The site on this thioredoxin-like fold domain-containing protein from Eubacteriales poses a mixed chemical problem. A Cys-Pro-Tyr-Cys motif lies among aromatic rings, acidic side chains and loops with exposed backbone groups. A binder has to cover the nonpolar surface while finding partners for the polar atoms it takes out of water.

Target sequence: MKEILMMKLESCPYCHQALDMMEELKREQPEYKNIPVKMVNEDEDTELSESLDYWYVPTFYVDGKKLHEGVPTKEKIKKVFEGALKE

Starting binder, a nanobody (VHH): QLQLVESGGGLVQAGGSLRLSCTASGSSLSMGWFRQGPGKEREFVAVINVSDGVTYYVDSVKGRFTISRDNAKNTLYLQMNSLKSEDTAVYYCAADSGKRPYRYDYWGKGTRVTVSS

Folding the sequences together gives this model.
């Protein structure tokens, strides 16, 4: 099972929308609840943020691979969860 | 170089209302309000995306504060209703540089809001 890294900012409306979509998906498909998600505000860990190649928040990484960057949709967030379940 | 000038602060009784204004000399992708209370770190209050109007508020002000923008005047507003003593702070207008939204490079000097009980 692979860990999801979510880069976000408190002042970003789309980051909060993505968090809501993640909770909706977990209610609909309970297996998503078992996927570990590390949530990092980029202004609280600048070393990590500067080591990663992204421009917009929210951004999701799985296994070091960027699976999503920018304005979320429920379908796009679902693909991030499915990416974490794949081998 | 973007300049931000806040106005509208003052002394108000608890339960009262104030409207803050912030005039910007240039454009950005996002603008927001932050505040710093006595002895506290500066905290996020509200944000608006300039192009699509999507907003977000910190939980403590939801339902009481409204962020809005007049595009023609390049002016950001914060309507503050049902004010509480914990809302006492210096309020800062903030804007990004036009490249990456929600990372604020430009800040106003602040406007003081004091809420008396």
């Amino acid at each position: 099972m692979k860990e999801i890294l979510m880069m976000k900012l408190e002042s970003c409306p789309y980051c909060h929308q993505a968090l809501d979509m993640m909770e909706e998906l977990k209610r609909e498909q309970p297996e998503y609840k078992n996927i570990p998600v590390k949530m990092v505000n980029e202004d609280e860990d600048t070393e990590l943020s500067e080591s990663l190649d992204y421009w917009y928040v929210p951004t999701f990484y799985v296994d070091g691979k960027k699976l999503h960057e920018g304005v979320p949709t429920k379908e796009k967030i679902k693909k991030v969860f499915e990416g974490a379940l794949k081998e | 170089q973007l300049q931000l000038v806040e106005s509208g602060g003052g002394l108000v009784q608890a339960g009262g209302s104030l409207r803050l204004s912030c005039t910007a000399s240039g454009s950005s992708l996002s603008m927001g309000w932050f505040r710093q209370g006595p002895g506290k770190e500066r905290e996020f209050v509200a944000v608006i995306n300039v192009s699509d109007g999507v907003t977000y508020y910190v939980d403590s002000v939801k339902g009481r504060f409204t962020i809005s923008r007049d595009n023609a005047k390049n002016t950001l507003y914060l309507q503050m209703n049902s004010l509480k003593s914990e809302d006492t702070a210096v309020y800062y207008c903030a804007a990004d540089s036009g490249k990456r939204p929600y990372r604020y490079d430009y800040w106003g000097k602040g406007t003081r809001v004091t809420v008396s009980s």

Every structure and binding outcome here is a prediction, with no affinity measurement behind it. Residues are numbered sequentially along each chain, not by an antibody scheme. Each mutation is made in the binder and compared with the baseline, the best design so far.

## Mutant 1: Y102A

Binder Y102 rests against target C12 and P13, and its backbone hydrogen-bonds to target S11. Cutting it to alanine is expected to reduce affinity, so the baseline stands. The mutant has no reliable bound pose, which suggests that the ring helps seat the binder on the motif.

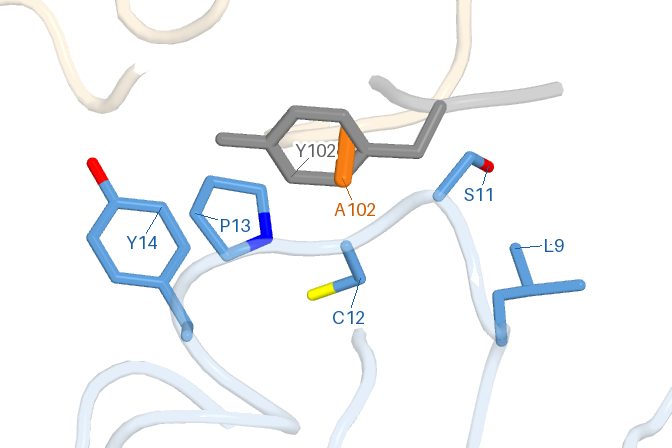
Y102A, with the old side chain in gray, the new one in orange and target L9, S11, C12, P13 and Y14 in blue. These views use one predicted model apiece and draw its polar contacts as dashes; the text goes by what most predictions agree on, which may be fewer bonds.

## Mutant 2: Y104Q

Binder Y104 only grazes target S11. With glutamine here the modelled interaction gets stronger, and Y104Q joins the baseline.

Q104 hydrogen-bonds to target S11. Elsewhere, binder F44 gains contact with target E10, while binder R100 loses its hydrogen bond to the target W55 backbone. A flexible amide probably meets the serine more easily than a rigid phenol can.

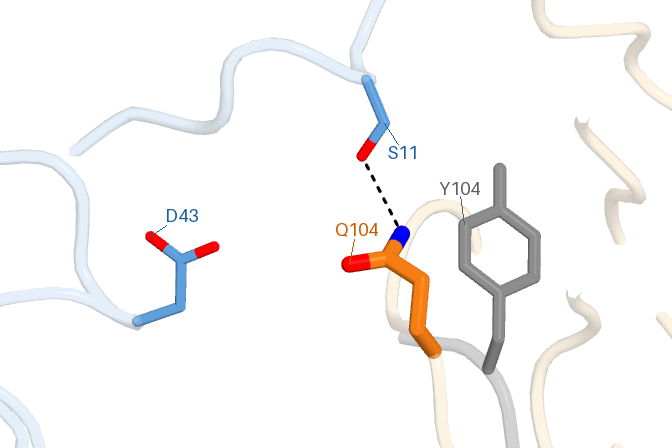
Y104Q beside target S11 and D43.

## Mutant 3: Q104G

Glycine replaces binder Q104, the new hydrogen-bond partner of target S11. The modelled interaction weakens, and glutamine stays. G104 makes no lasting contact with the target, which suggests that the amide contributes something beyond the removal of tyrosine's bulk.

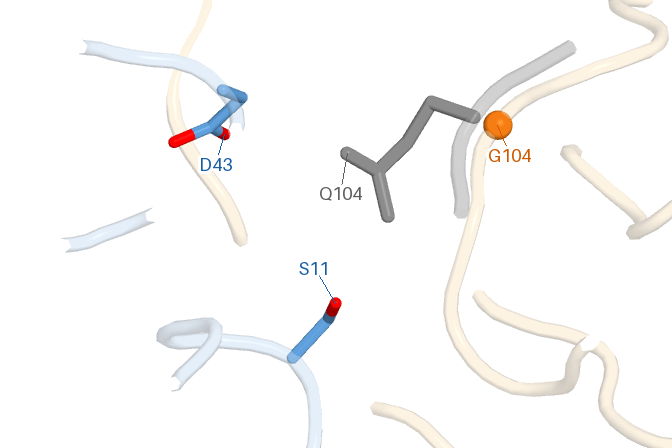
Q104G with target S11 and D43.

## Mutant 4: Y56N

Binder Y56 lies against target P13 and H16 and hydrogen-bonds to that histidine. Asparagine in its place is expected to reduce affinity sharply and is not kept. No dependable pose emerges. Although asparagine can form hydrogen bonds, it probably lacks the reach and flat surface of the ring.

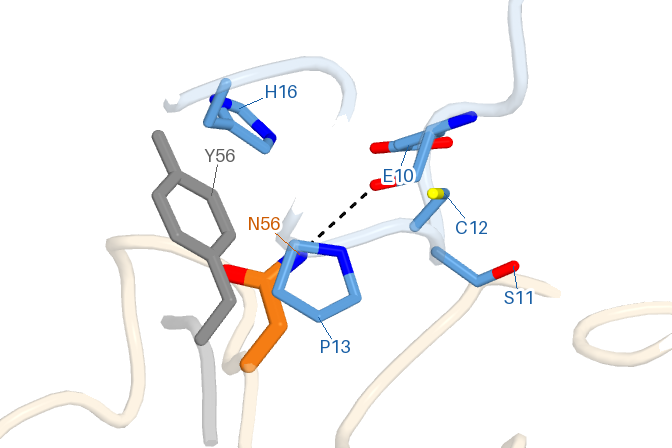
Binder Y56N near target S11, C12, P13 and H16.

## Mutant 5: R103N

Binder R103 touches target L9, forms a salt bridge with target E42 and hydrogen-bonds to the target W55 backbone. Changing it to asparagine weakens the modelled interaction, so arginine remains.

N103 still touches L9 and hydrogen-bonds to E42. Binder R100 takes over the salt bridge and the W55 backbone bond, and binder F34 meets target S11. However, binder D52 loses its bond to target Y14, and binder V54 leaves target P13. The neighbouring arginine seems to compensate only in part.

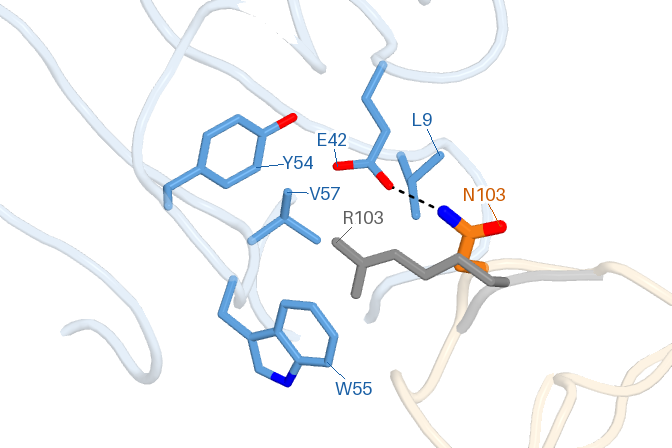
R103N among target L9, E42, Y54, W55 and V57.

## Mutant 6: P101W

Tryptophan replaces binder P101, which sits against target Y56. The modelled interaction gets much weaker, and the baseline is unchanged. The mutant cannot be placed on the target with confidence. Indole may be too bulky here, or the loop may depend on proline's restricted backbone.

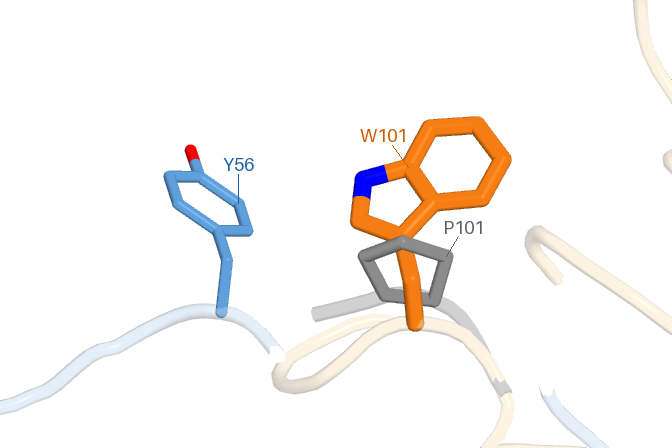
P101W next to target Y56.

## Mutant 7: Y102F

In the baseline, binder Y102 covers target S11, C12 and P13, with a backbone hydrogen bond to S11. Removing its hydroxyl is expected to enhance affinity, and Y102F is carried forward.

F102 keeps those contacts and also reaches target Y14, which gains a hydrogen bond from binder N49. A hydroxyl is costly to bury without a partner, so the plain ring may settle better on this largely nonpolar patch.

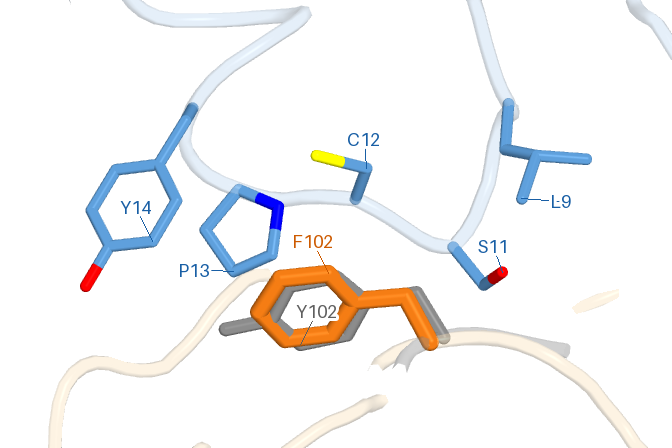
Y102F with target L9, S11, C12, P13 and Y14.

## Mutant 8: S97D

Binder S97, which has no persistent target contact, becomes aspartate. The modelled interaction strengthens, making this the new baseline.

D97 makes no persistent contact either, though binder V54 now rests on target Y14. The contacts do not directly explain the gain; an effect on the shape of the binder's loop is one possibility.

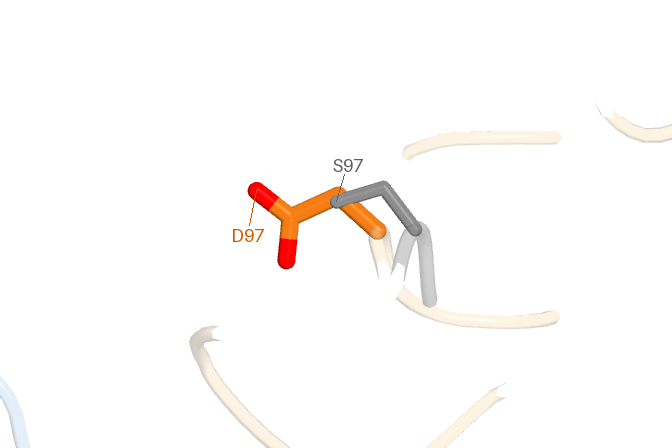
S97D, with no target residue close enough to be drawn.

## Mutant 9: K99L

Binder K99 leans on target W55. Leucine leaves predicted affinity about the same, so the baseline keeps lysine. L99 hydrogen-bonds to W55 through its backbone in place of the earlier packing. The positive charge at this position appears to matter little.

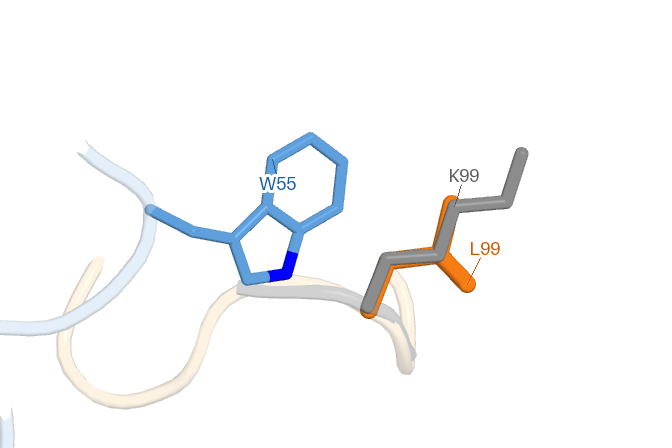
K99L beside target W55.

## Mutant 10: N49I

Isoleucine replaces binder N49, which hydrogen-bonds to target Y14. This mutation is expected to reduce affinity and is set aside.

I49 lies against target P13 and Y14, but the hydrogen bond is gone and binder V54 no longer touches Y14. The added nonpolar contact apparently does not repay those losses.

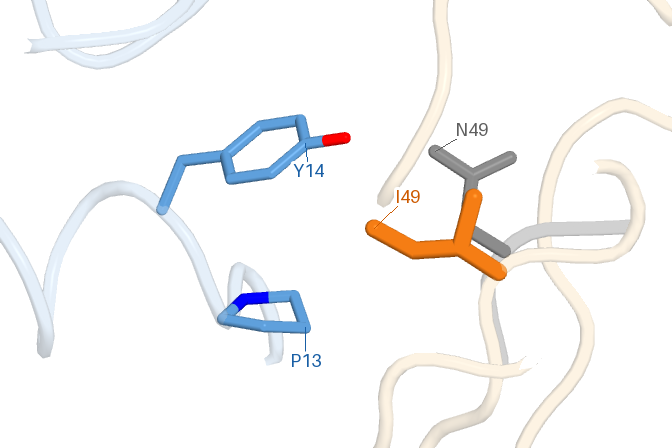
N49I with target P13 and Y14.

## Mutant 11: Q104K

Binder Q104, hydrogen-bonded to target S11, becomes lysine. The modelled interaction is far weaker, and glutamine is retained.

K104 touches target D43, and the pose shifts. Binder S30 meets target S11, binder F34 meets target E10, and binder F44 moves from target E10 and S11 to H16. The bond between binder N49 and target Y14 disappears. Losing the S11 partner, perhaps together with a pull toward nearby acidic groups, seems to unseat the binder.

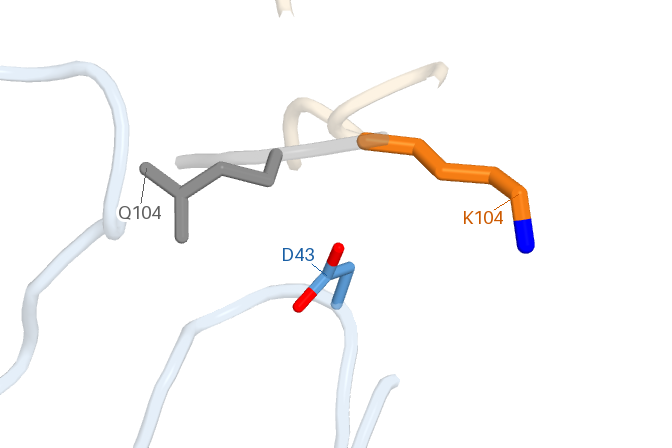
Q104K near target D43, with the old binder laid onto the new pose.

## Mutant 12: R103K

Lysine replaces binder R103, which engages target L9, E42 and the W55 backbone. A large drop in affinity is predicted, and the baseline stands.

K103 still touches L9 but forms its salt bridge with target D43. Binder R100 picks up the W55 backbone bond, while binder V54 loses target Y14. Charge alone seems insufficient: arginine's broad guanidinium can span a carboxylate and a backbone carbonyl more readily than lysine's amine.

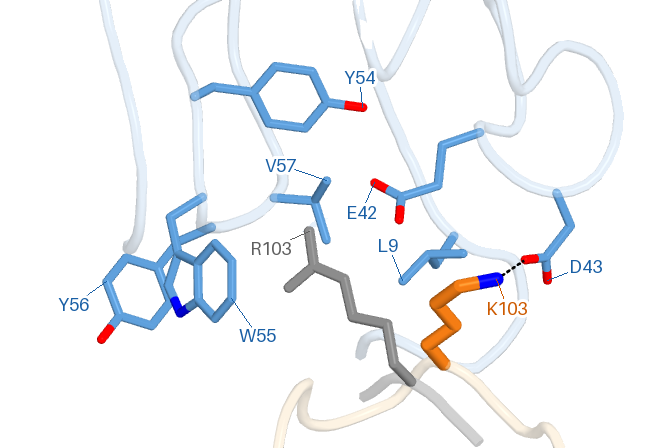
R103K among target L9, E42, D43 and W55.

## Mutant 13: P101V

Binder P101, in contact with target Y56, becomes valine. The mutation is expected to reduce affinity greatly, so proline stays.

V101 has no stable target contact, and binder N49 and V54 both let go of target Y14. Since a modest side chain fares badly just as tryptophan does, proline's control of loop shape is a likelier explanation than size alone.

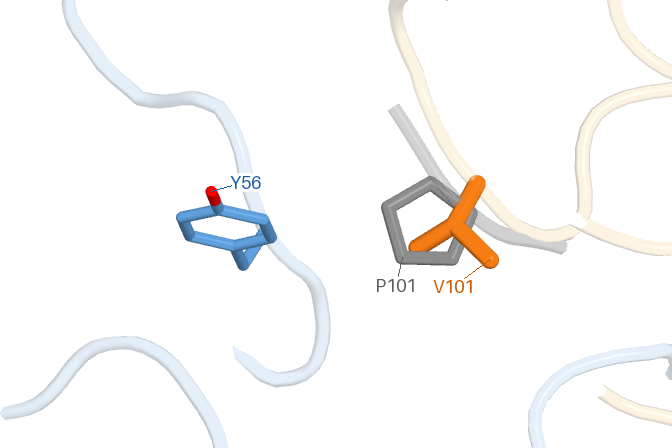
P101V next to target Y56.

## Mutant 14: R103N

Asparagine again replaces binder R103, now in a baseline that also carries F102 and D97. The arginine still contacts target L9, E42 and the W55 backbone. This time the modelled interaction gets much weaker, and the mutation is dropped.

No trustworthy pose is found. The compensation seen in mutant 5 may be unavailable in this background, though there are no contacts to confirm that.

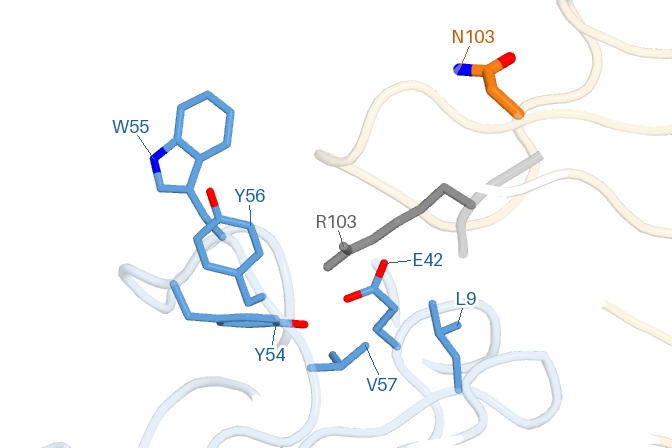
R103N laid onto the earlier design's pose, with target L9, E42 and W55.

## Mutant 15: Y56H

Histidine replaces binder Y56, which covers target P13 and H16 and hydrogen-bonds to the latter. Affinity is expected to fall, so tyrosine is kept.

H56 makes the same kinds of contact with the same residues, leaving the loss unexplained by contacts alone. Its smaller, more polar ring may cover the proline less well.

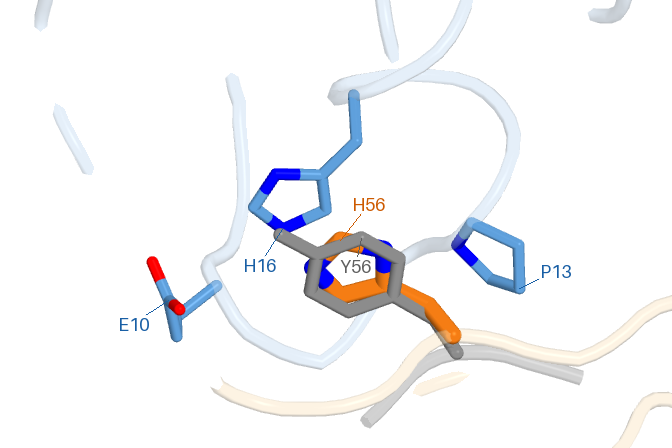
Binder Y56H with target E10, P13 and H16.

## Mutant 16: F102W

Binder F102 lies across target S11, C12, P13 and Y14, with its backbone bonded to S11. Enlarging it to tryptophan weakens the modelled interaction, and phenylalanine remains.

W102 keeps the backbone bond and most of the packing, except that on S11. Binder N49, D52 and V54 all lose their contacts with target Y14. The larger ring probably disturbs the arrangement around that tyrosine.

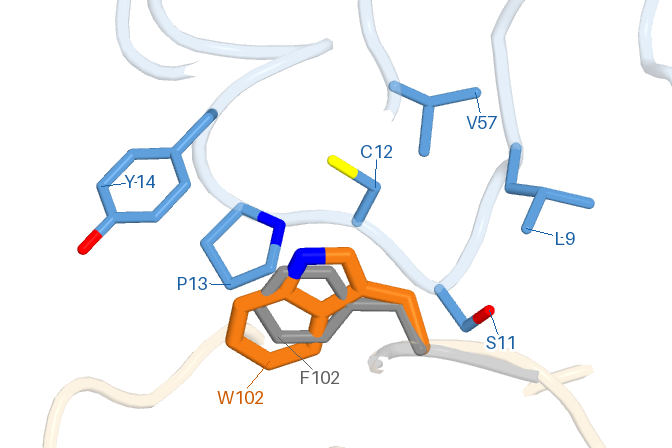
F102W with target S11, C12, P13, Y14 and V57.

## Mutant 17: Y56L

Binder Y56, the partner of target P13 and H16, becomes leucine. The modelled interaction weakens greatly, leaving the baseline as it is.

The bound pose is too uncertain to interpret. Among the replacements here, only histidine preserves a credible pose, which suggests that a flat ring able to hydrogen-bond matters more than hydrophobicity alone.

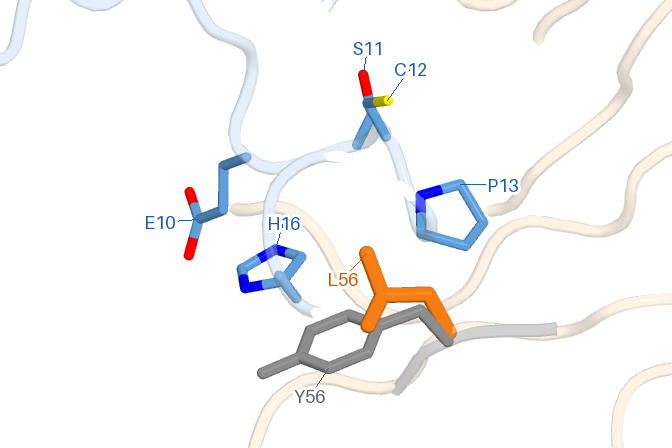
Binder Y56L laid onto the earlier design's pose, with target S11, C12, P13 and H16.

## Mutant 18: F102Y

This mutation returns the hydroxyl to binder F102, which spans target S11 through Y14. It is expected to reduce affinity and is not adopted.

Y102 touches the same residues, but binder N49 loses its hydrogen bond to target Y14. This mirrors mutant 7 and suggests that the hydroxyl interferes with the local fit, with or without D97.

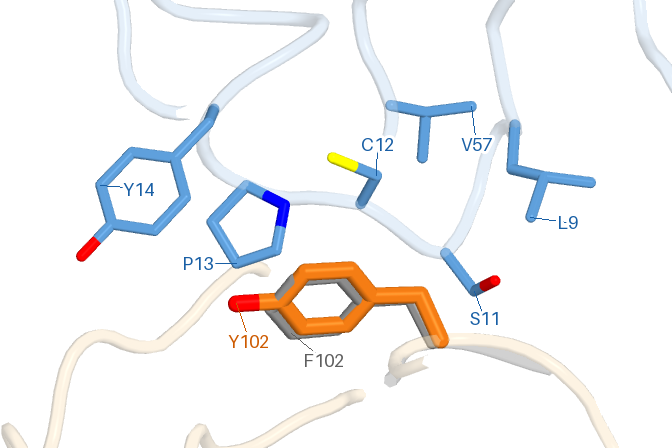
F102Y with target L9, S11, C12, P13 and Y14.

## The resulting design

The best design is mutant 8, which carries S97D, Y102F and Y104Q. Its modelled interaction is much stronger than that of the starting nanobody, although confidence in the predicted interface is only moderate.

Final sequence: QLQLVESGGGLVQAGGSLRLSCTASGSSLSMGWFRQGPGKEREFVAVINVSDGVTYYVDSVKGRFTISRDNAKNTLYLQMNSLKSEDTAVYYCAADDGKRPFRQDYWGKGTRVTVSS

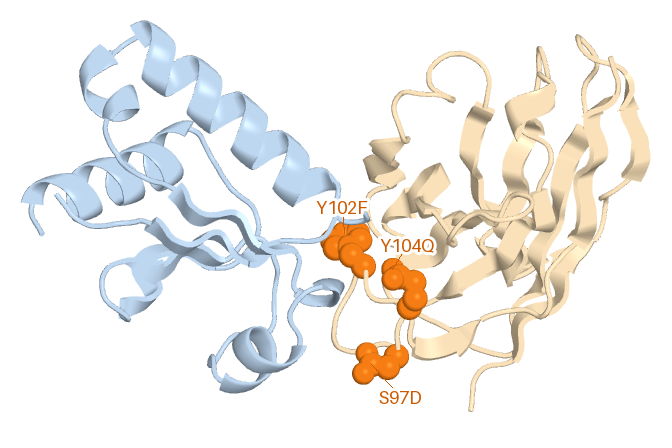
The whole final complex, with the target in pale blue, the binder in pale orange and the side chains that differ from the start as orange spheres.

## What this target wants

The predictions favor an interface carried by binder positions 101 to 104 and binder Y56. Position 101 needs proline against target Y56, probably for loop shape. Position 102 does best with phenylalanine over target S11 to Y14. Position 103 calls for arginine to link target E42 with the W55 backbone, and position 104 for glutamine's neutral amide beside target S11. At binder position 56, tyrosine supplies both a ring for target P13 and a hydrogen bond for target H16.

Around target Y14, the favored arrangement combines hydrogen bonds from binder N49 and D52 with packing from binder V54. Aspartate is preferred at binder position 97 for reasons that remain unclear, while position 99 accepts either lysine or leucine.

The predictions argue against non-aromatic residues at binder position 56, replacing the proline at 101, and shrinking, enlarging or hydroxylating the side chain at 102. They also disfavor isoleucine at 49, asparagine at 103, glycine at 104, and lysine at either 103 or 104, despite the nearby acidic residues. On this site, a side chain's shape and hydrogen-bond geometry appear to count for more than its charge or hydrophobicity alone.